# Mutations in a minibinder against a Brassica reverse transcriptase zinc-binding domain-containing protein

Target sequence: METRARLFFECSYSASVWEHLTKGILRSEFTNIWSEVVLLITERHNDKKRLFCIRYAFQACIHAVWRVRNKIRHGEKLVHVQSLKKFIDKGIRNKLSLLRSKGGKGWEDIFQYWFATRM

Starting binder sequence: EKLRRLIKAIKFLLFGVFDDDDDGDDDDDEFFAFLAKKIKKPKNLDELKKLLKKVIVKLSPDENSPNDKIIFMLKIALQAVDEFEPLLKKQ

Computed backbone of the complex, before any changes:
């Protein structure tokens, strides 16, 4: 059966979440093709805050999908994708705010970059 | 160099900014510390794949606890290694 990460990003539910998180960062370079996503998270970037945000979006998307699948396994209904997007947005905002309050240097740049690239 | 970038990406996927995840933090913290040390040891792609596969097997997919999330993330990491493999063979 489908064991490939291609299934993950080719599923309309997961792809919608990935697009929501990354379209503003990637713009014309947006992709949900697995090989291209792997390149994005492993590429050497001159812009470290961009790479951080791509990797964070990748992790957040995968974790959120796992959480939804786990809830379904435990008898809960599939969460509407827009509700999941809002949940992820809130979680990322809360975490980046916390990191900013602790460091105040590179985290401020990441915070500003993340919110500047929301669509 | 390419292997190092892949390992950094996998470490971010597994350990990222989830310092205070809600689920099973204490036991997961000890396992994550162990895994973080192990993931730096592989010298090539084959060793990395073998490590990830061994960890997945050891954790058993039948467990319905924090191990299930870790196993899911590890399987994604393994798929990323598989996709990255052709790029390393161009070296």
């Amino acid at each position: 059966m489908e064991t490939r990460a291609r299934l993950f990003f080719e599923c309309s539910y997961s792809a919608s979440v990935w697009e929501h998180l990354t379209k503003g960062i990637l713009r014309s370079e947006f992709t949900n093709i697995w090989s291209e996503v792997v390149l994005l998270i492993t590429e050497r970037h001159n812009d470290k805050k961009r790479l951080f945000c791509i990797r964070y979006a990748f992790q957040a998307c995968i974790h959120a999908v796992w959480r939804v699948r786990n809830k379904i396994r435990h008898g809960e209904k599939l969460v509407h994708v827009q509700s999941l997007k809002k949940f992820i947005d809130k979680g990322i905002r809360n975490k980046l705010s916390l990191l900013r309050s602790k460091g105040g240097k590179g985290w401020e740049d990441i915070f500003q970059y993340w919110f500047a690239t929301r669509m | 160099e390419k292997l190092r970038r892949l390992i950094k990406a996998i470490k971010f996927l597994l350990f990222g900014v989830f310092d205070d995840d809600d689920d099973g933090d204490d036991d997961d913290d000890e396992f994550f510390a162990f895994l973080a040390k192990k993931i730096k040891k592989p010298k090539n792609l084959d060793e990395l794949k073998k490590l990830l596969k061994k960890v997945i097997v050891k954790l058993s997919p039948d467990e319905n606890s924090p191990n299930d999330k870790i196993i899911f993330m590890l399987k994604i990491a393994l798929q990323a290694v598989d996709e990255f493999e052709p790029l390393l063979k161009k070296q």

All structures and outcomes here are computed rather than measured, so every statement about binding is a prediction drawn from a modelled interface.

## The loop after binder helix 1 and the contact helices

The first mutant has leucine in place of Phe18 and methionine in place of Asp68, and its predicted binding is essentially unchanged from that of the starting design, which remains the incumbent. Binder position 18 has no stable contact with either side chain. Binder Asp68 forms a hydrogen bond to target Trp66 and a salt bridge to target Arg73, whereas methionine only grazes Trp66. These polar links therefore seem dispensable here.

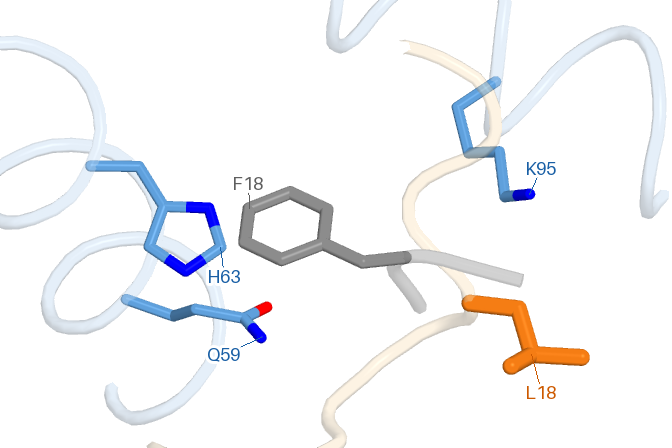
Leucine in place of binder Phe18 near target Gln59, His63 and Lys95, with the old side chain gray, the new one orange and target residues blue. Throughout, dashed lines are the polar contacts of just the one model drawn; the text counts only contacts that most of the models share.

Aspartate in place of Phe12, combined with leucine in place of Phe72, is expected to hurt severely. In the incumbent, binder Phe12 on helix 1 rests against target Phe52, Arg55 and Tyr56, while binder Phe72 on helix 4 covers target Ile62, Trp66 and Arg69. The mutant cannot be placed reliably on the target. Losing either broad aromatic surface could be responsible.

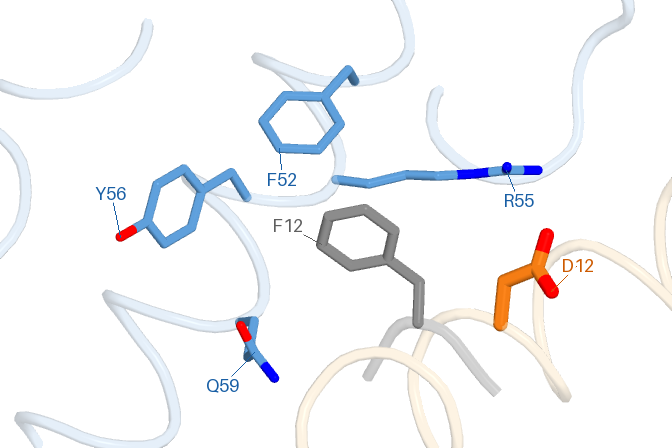
Aspartate in place of binder Phe12, laid onto the earlier design's pose, with target Phe52, Arg55, Tyr56 and Gln59.

With tyrosine in place of both Val17 and Lys69, the modelled interface deteriorates sharply. Binder Val17 normally reaches from the loop to target Phe52, and binder Lys69 lies along target His63 and Trp66. No trustworthy arrangement emerges for the mutant. A rigid ring may be hard to accommodate at one of these sites, but the pair does not reveal which.

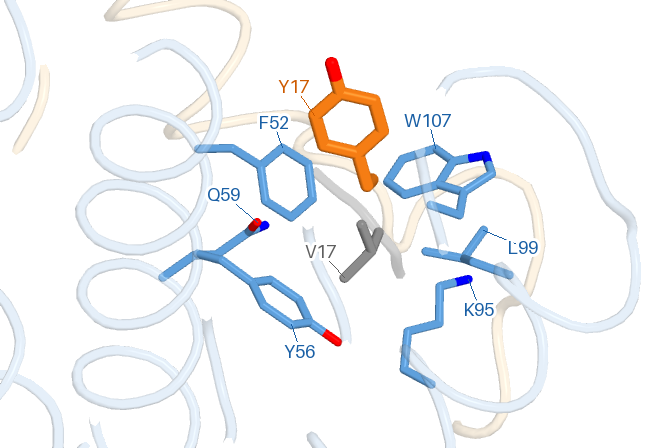
Tyrosine in place of binder Val17, with target Phe52, Tyr56, Gln59, Lys95, Leu99 and Trp107.

Glutamate in place of Lys8 and asparagine in place of Asp20 leave predicted binding about level, and neither is kept. Binder position 8 brushes target Arg55 with either charge, and the new Asn20 only skims target Lys95. The backbone of binder Arg5 also gains a hydrogen bond to target Arg55. Both mutated sites appear too peripheral for their charge to matter much.

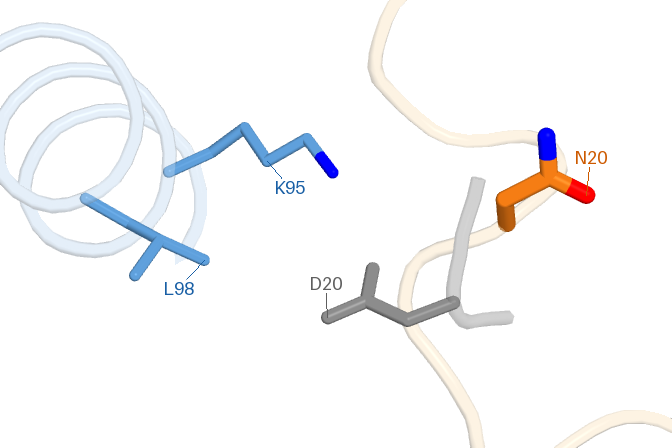
Asparagine in place of binder Asp20, with target Lys95 and Leu98.

The next mutant carries tryptophan in place of Lys69 and methionine in place of Ile76, and predicted binding is greatly reduced. Its position on the target is uncertain. The incumbent's Ile76 meets target Ile62, a nonpolar contact that a more flexible methionine might fill differently. Both mutants with a ring at binder position 69 fare badly, which casts suspicion on bulk beside target His63 and Trp66, although each has a second mutation.

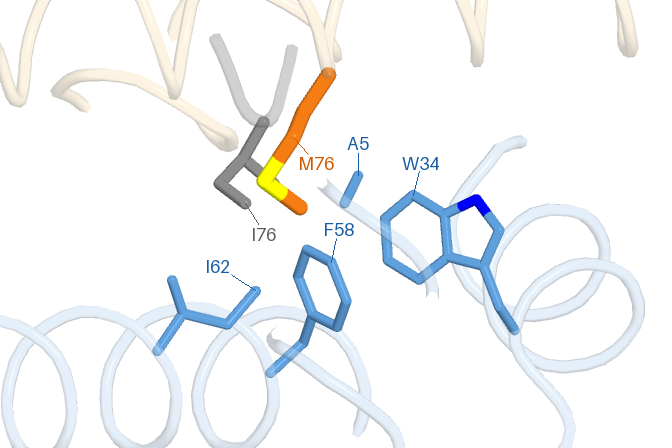
Methionine in place of binder Ile76, with target Ala5, Trp34, Phe58 and Ile62.

## The target surface from Phe52 to Ile62

Glutamate in place of Leu13, on its own, is expected to hurt greatly. Binder Leu13 sits against target Phe58 and Gln59, and its backbone forms a hydrogen bond to Gln59. The mutant has no dependable bound structure. A carboxylate is costly to remove from water, and it probably finds little compensation beside a phenyl ring.

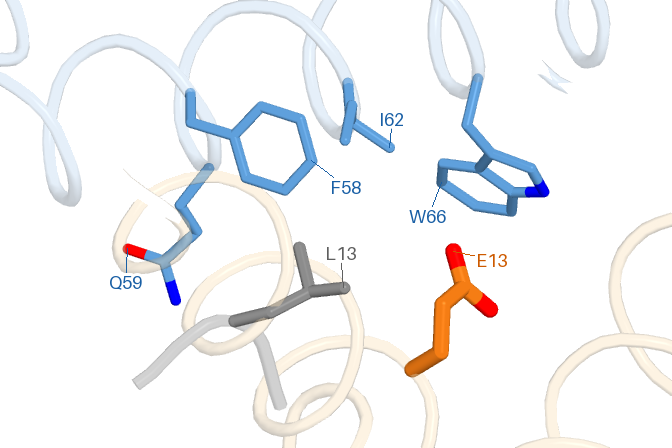
Glutamate in place of binder Leu13, laid onto the earlier design's pose, with target Phe58, Gln59, Ile62 and Trp66.

The modelled interface also deteriorates severely with glutamate in place of Ile76. The contact between binder Ile76 and target Ile62 joins branched hydrocarbon side chains, and once one is charged the complex is no longer predicted with confidence. This single mutation suggests that the site needs a nonpolar side chain, though the methionine mutant cautions that any nonpolar one may not do.

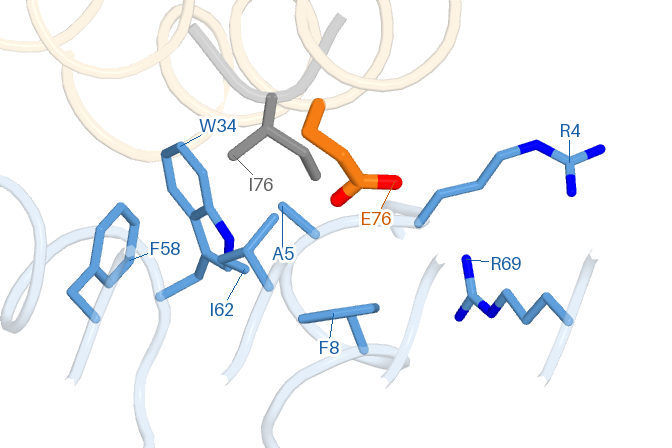
Glutamate in place of binder Ile76, with target Arg4, Ala5, Phe8, Trp34, Phe58, Ile62 and Arg69.

Glutamine in place of Phe12 reduces predicted binding by a large margin, and the mutant's placement is unreliable. Glutamine is neutral, so an added charge cannot be the cause. More likely, a narrow polar side chain cannot replace the flat face that binder Phe12 presents to target Phe52, Arg55 and Tyr56.

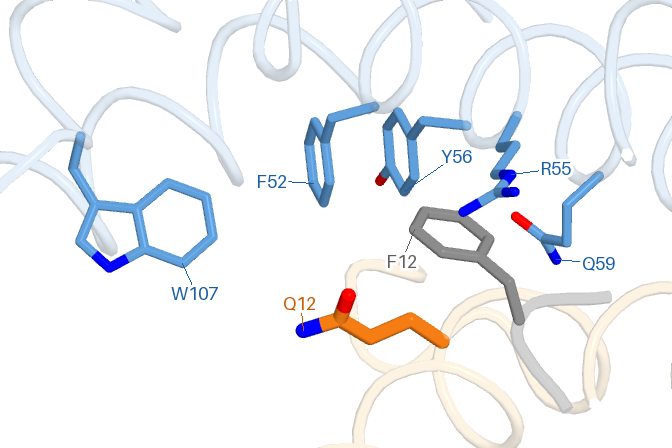
Glutamine in place of binder Phe12, with target Phe52, Arg55, Tyr56, Gln59 and Trp107.

Asparagine in place of Glu1, together with glutamine in place of Leu13, is expected to hurt badly. Again the binding arrangement is unresolved. Binder Glu1 has no lasting contact with the target, making position 13 the likelier cause. Taken with the glutamate result there, this suggests that the patch at target Phe58 disfavors polar groups, charged or not.

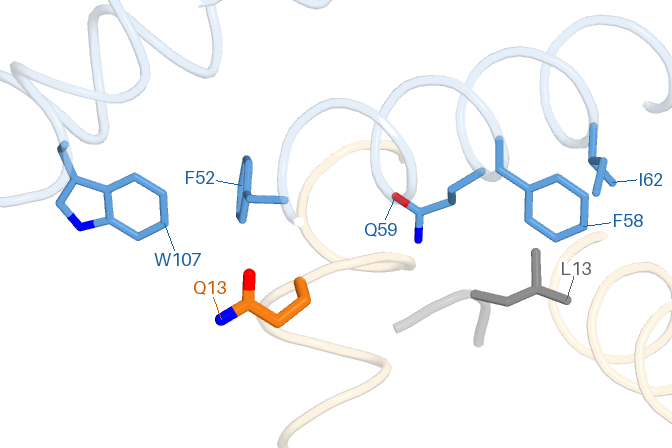
Glutamine in place of binder Leu13, laid onto the earlier design's pose, with target Phe52, Phe58, Gln59, Ile62 and Trp107.

## Target Trp34 to Arg44 and the edges of the interface

Predicted binding is about the same with glycine in place of Arg5 and tyrosine in place of Phe18, so the incumbent stands. Binder Arg5 donates a hydrogen bond to the backbone of target Thr42, but also brings its positive charge close to target Arg44. Glycine removes both the bond and the repulsion, which may offset each other, and its backbone bonds to target Arg55. Binder Tyr18 makes no stable contact, while binder Leu13 gains contact with target Ile62 and loses its backbone bond to target Gln59.

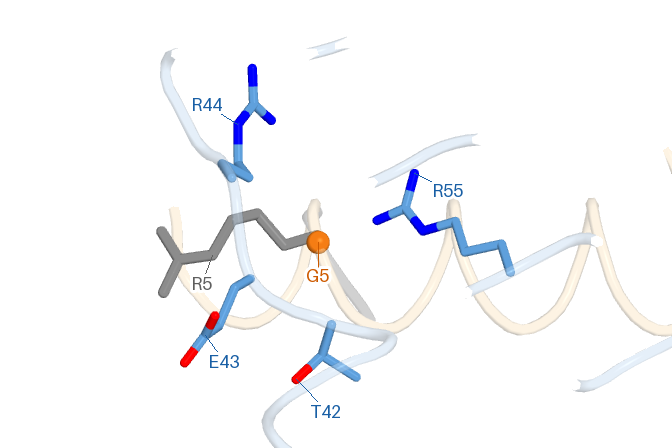
Glycine in place of binder Arg5, with target Thr42, Glu43, Arg44 and Arg55.

With valine in place of Ala80, the modelled interface improves, and this mutant becomes the incumbent. Binder Ala80, on helix 4, reaches only target Trp34. Valine keeps that contact and extends to target Val38, Ile41 and Phe58, apparently filling a hydrophobic hollow that alanine leaves partly empty. Nearby, contact with target Thr42 shifts from binder Leu6 to binder Ala9.

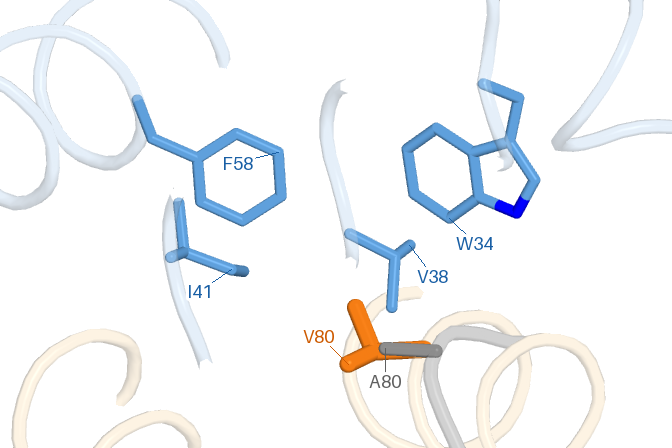
Valine in place of binder Ala80, with target Trp34, Val38, Ile41 and Phe58.

Adding glutamine in place of Leu6 and valine in place of Asp68 greatly reduces predicted binding and leaves no convincing complex. Binder Leu6 now only grazes target Thr42, and methionine has already removed Asp68's links to target Trp66 and Arg73 without evident cost. Lost contacts thus explain little. Branched valine might suit this helical site poorly, or Leu6 might support the binder's own fold.

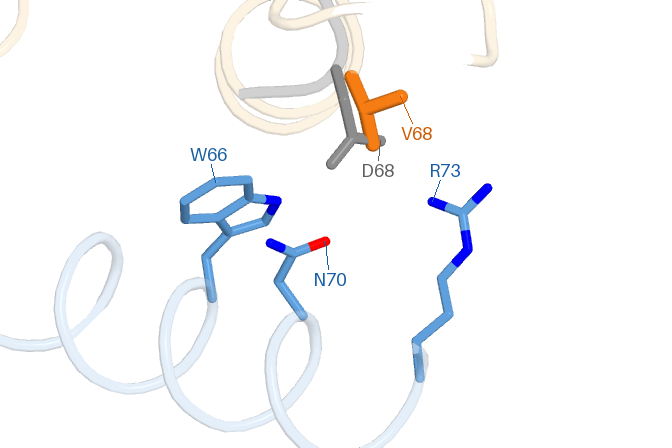
Valine in place of binder Asp68, with target Trp66, Asn70 and Arg73.

Asparagine in place of Arg5 and aspartate in place of Val17 are expected to make little difference, and the mutant is not adopted. Binder Asn5 gives up arginine's hydrogen bond to the target Thr42 backbone and lightly touches target Thr42, Glu43, Arg44 and Arg55. Binder Asp17 loses the contacts that valine makes in this incumbent with target Phe52, Tyr56 and Lys95. Either both mutations are mild or their effects cancel.

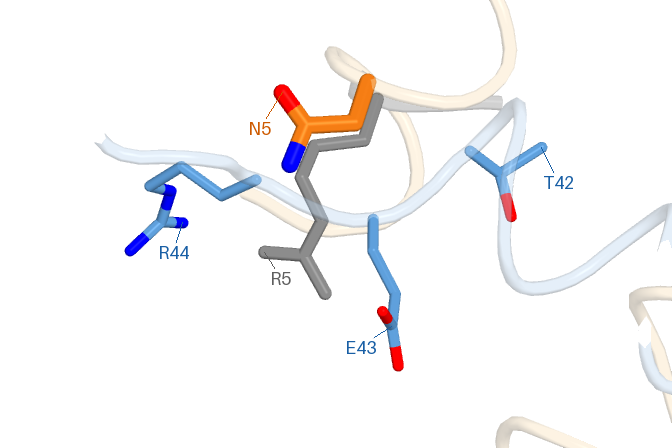
Asparagine in place of binder Arg5, with target Thr42, Glu43 and Arg44.

When asparagine in place of Arg5 is paired instead with glutamate in place of Pro86, predicted binding is improved, and both mutations join Val80 in the new incumbent. Binder Asn5 again makes only glancing contacts, and position 86 has no stable target contact before or after. Target Val38 now meets binder Leu87 rather than Val80 and Phe84. Removing a proline may relax helix 4, and removing an arginine may ease repulsion near target Arg44, but neither mutation is tested alone.

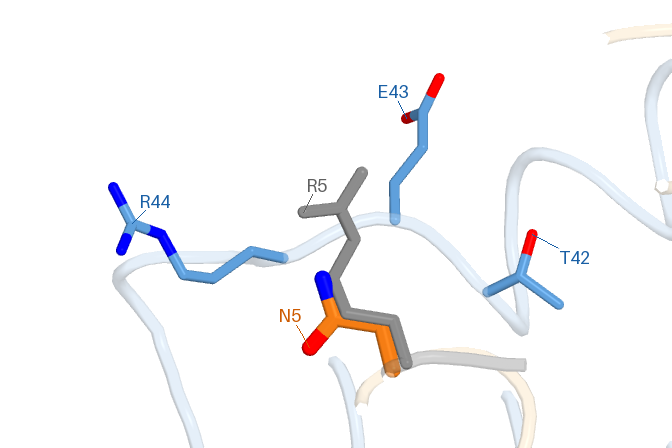
Asparagine in place of binder Arg5 in the mutant carrying Glu86, with target Thr42, Glu43 and Arg44.

## Around target Arg55 and His63

Glutamate in place of Phe12 is expected to hurt, and is not retained. Binder Glu12 still lies against target Arg55 but no longer covers target Phe52 and Tyr56. Binder Leu13 loses its backbone bond to target Gln59, and binder Phe18 and Met73 lose the contact they have in this incumbent with target His63. The drop is smaller than with glutamine, though in a different background. Every replacement tried at position 12 is consistent with a need for the ring.

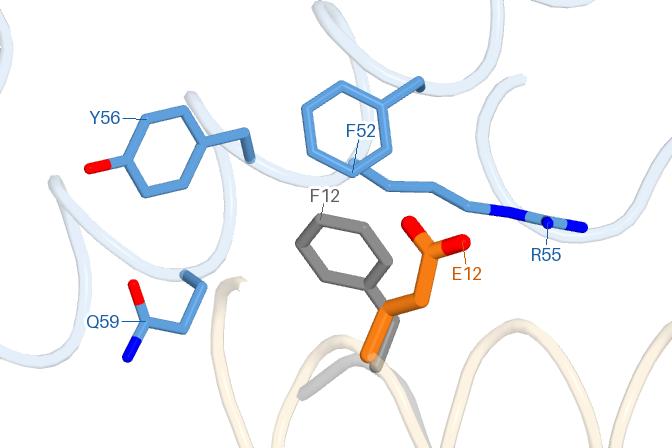
Glutamate in place of binder Phe12, with target Phe52, Arg55, Tyr56 and Gln59.

With arginine in place of Lys38 and glutamine in place of Lys69, the modelled interface holds steady, and the incumbent stays. Binder position 38, on helix 2, makes no stable target contact. Binder Gln69 preserves lysine's contacts with target His63 and Trp66 and adds a hydrogen bond to His63, suggesting that a slender chain suffices without the charge. Elsewhere, binder Asn5 gains a backbone bond to target Arg55, and binder Asp19 a salt bridge to target Lys102. Losses may balance these: binder Leu13's bond to target Gln59, and the contacts of binder Phe18 and Met73 with target His63.

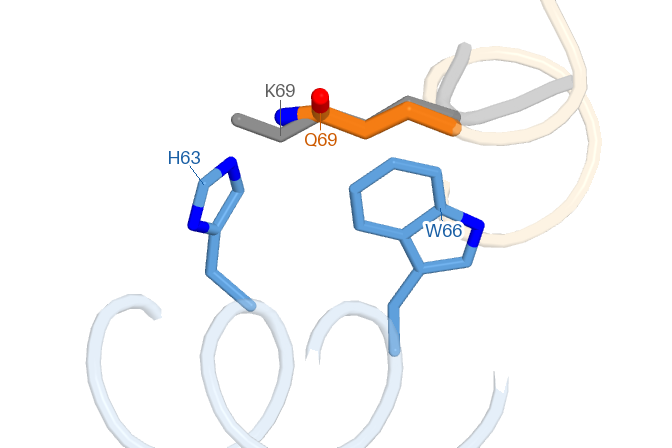
Glutamine in place of binder Lys69, with target His63 and Trp66.

Predicted binding is reduced by glutamate in place of Ala9. Binder Glu9 keeps alanine's contacts with target Ile41 and Thr42 and even forms a salt bridge to target Arg55. In the loop, binder Val17 trades target Tyr56 for Trp107, and binder Phe18 leaves target His63. The salt bridge may not repay the cost of fitting a larger, charged group beside target Ile41.

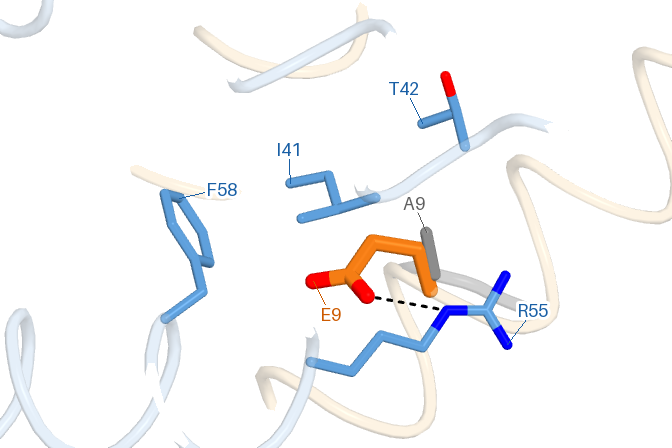
Glutamate in place of binder Ala9, with target Ile41, Thr42, Arg55 and Phe58.

Combining glutamate in place of Leu13 with glutamine in place of Ile76 makes the modelled interface deteriorate drastically, and the mutant has no credible placement. It puts polar groups where binder Leu13 meets target Phe58 and Gln59, and where binder Ile76 now meets target Ala5 and Ile62. Glu13 alone is severely damaging in the starting design, so the share due to Gln76 is unknown.

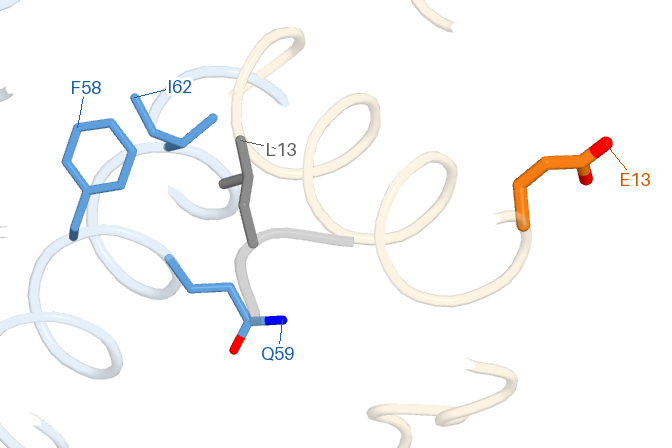
Glutamate in place of binder Leu13, laid onto the earlier design's pose, with target Phe58, Gln59 and Ile62.

## The complete interface

The best design has asparagine in place of Arg5, valine in place of Ala80 and glutamate in place of Pro86. Its interface is modelled with confidence, and its predicted binding is improved over the starting design.

Final binder sequence: EKLRNLIKAIKFLLFGVFDDDDDGDDDDDEFFAFLAKKIKKPKNLDELKKLLKKVIVKLSPDENSPNDKIIFMLKIALQVVDEFEELLKKQ

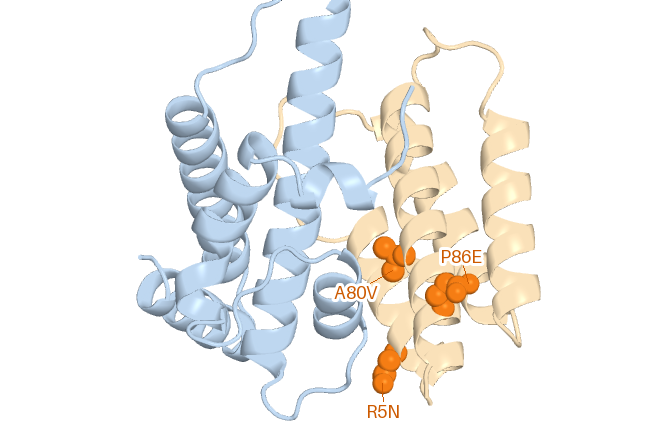
The whole final complex, with the target pale blue, the binder pale orange and the side chains that differ from the start as orange spheres.

The predictions favor a nonpolar core presented by binder helices 1 and 4. They support an aromatic ring at binder position 12 against target Phe52, Arg55 and Tyr56, leucine at 13 against target Phe58 and Gln59, and isoleucine at 76 against target Ile62. Valine is preferred to alanine at binder position 80, beside target Trp34, Ile41 and Phe58, and alanine to glutamate at 9. Binder Phe72 covers target Ile62, Trp66 and Arg69 and seems worth keeping, although it is never changed alone.

At binder position 69, the predictions accept slender lysine or glutamine along target His63 and Trp66, with rings under suspicion. Binder Asn5 and Glu86 are favored as a pair. Binder positions 8, 18, 20 and 38 appear tolerant of the changes tried, while position 68 accepts methionine but perhaps not valine. Above all, the predictions favor keeping polar and charged side chains out of binder positions 12, 13 and 76, and argue against a charge at position 9 even when it makes a salt bridge.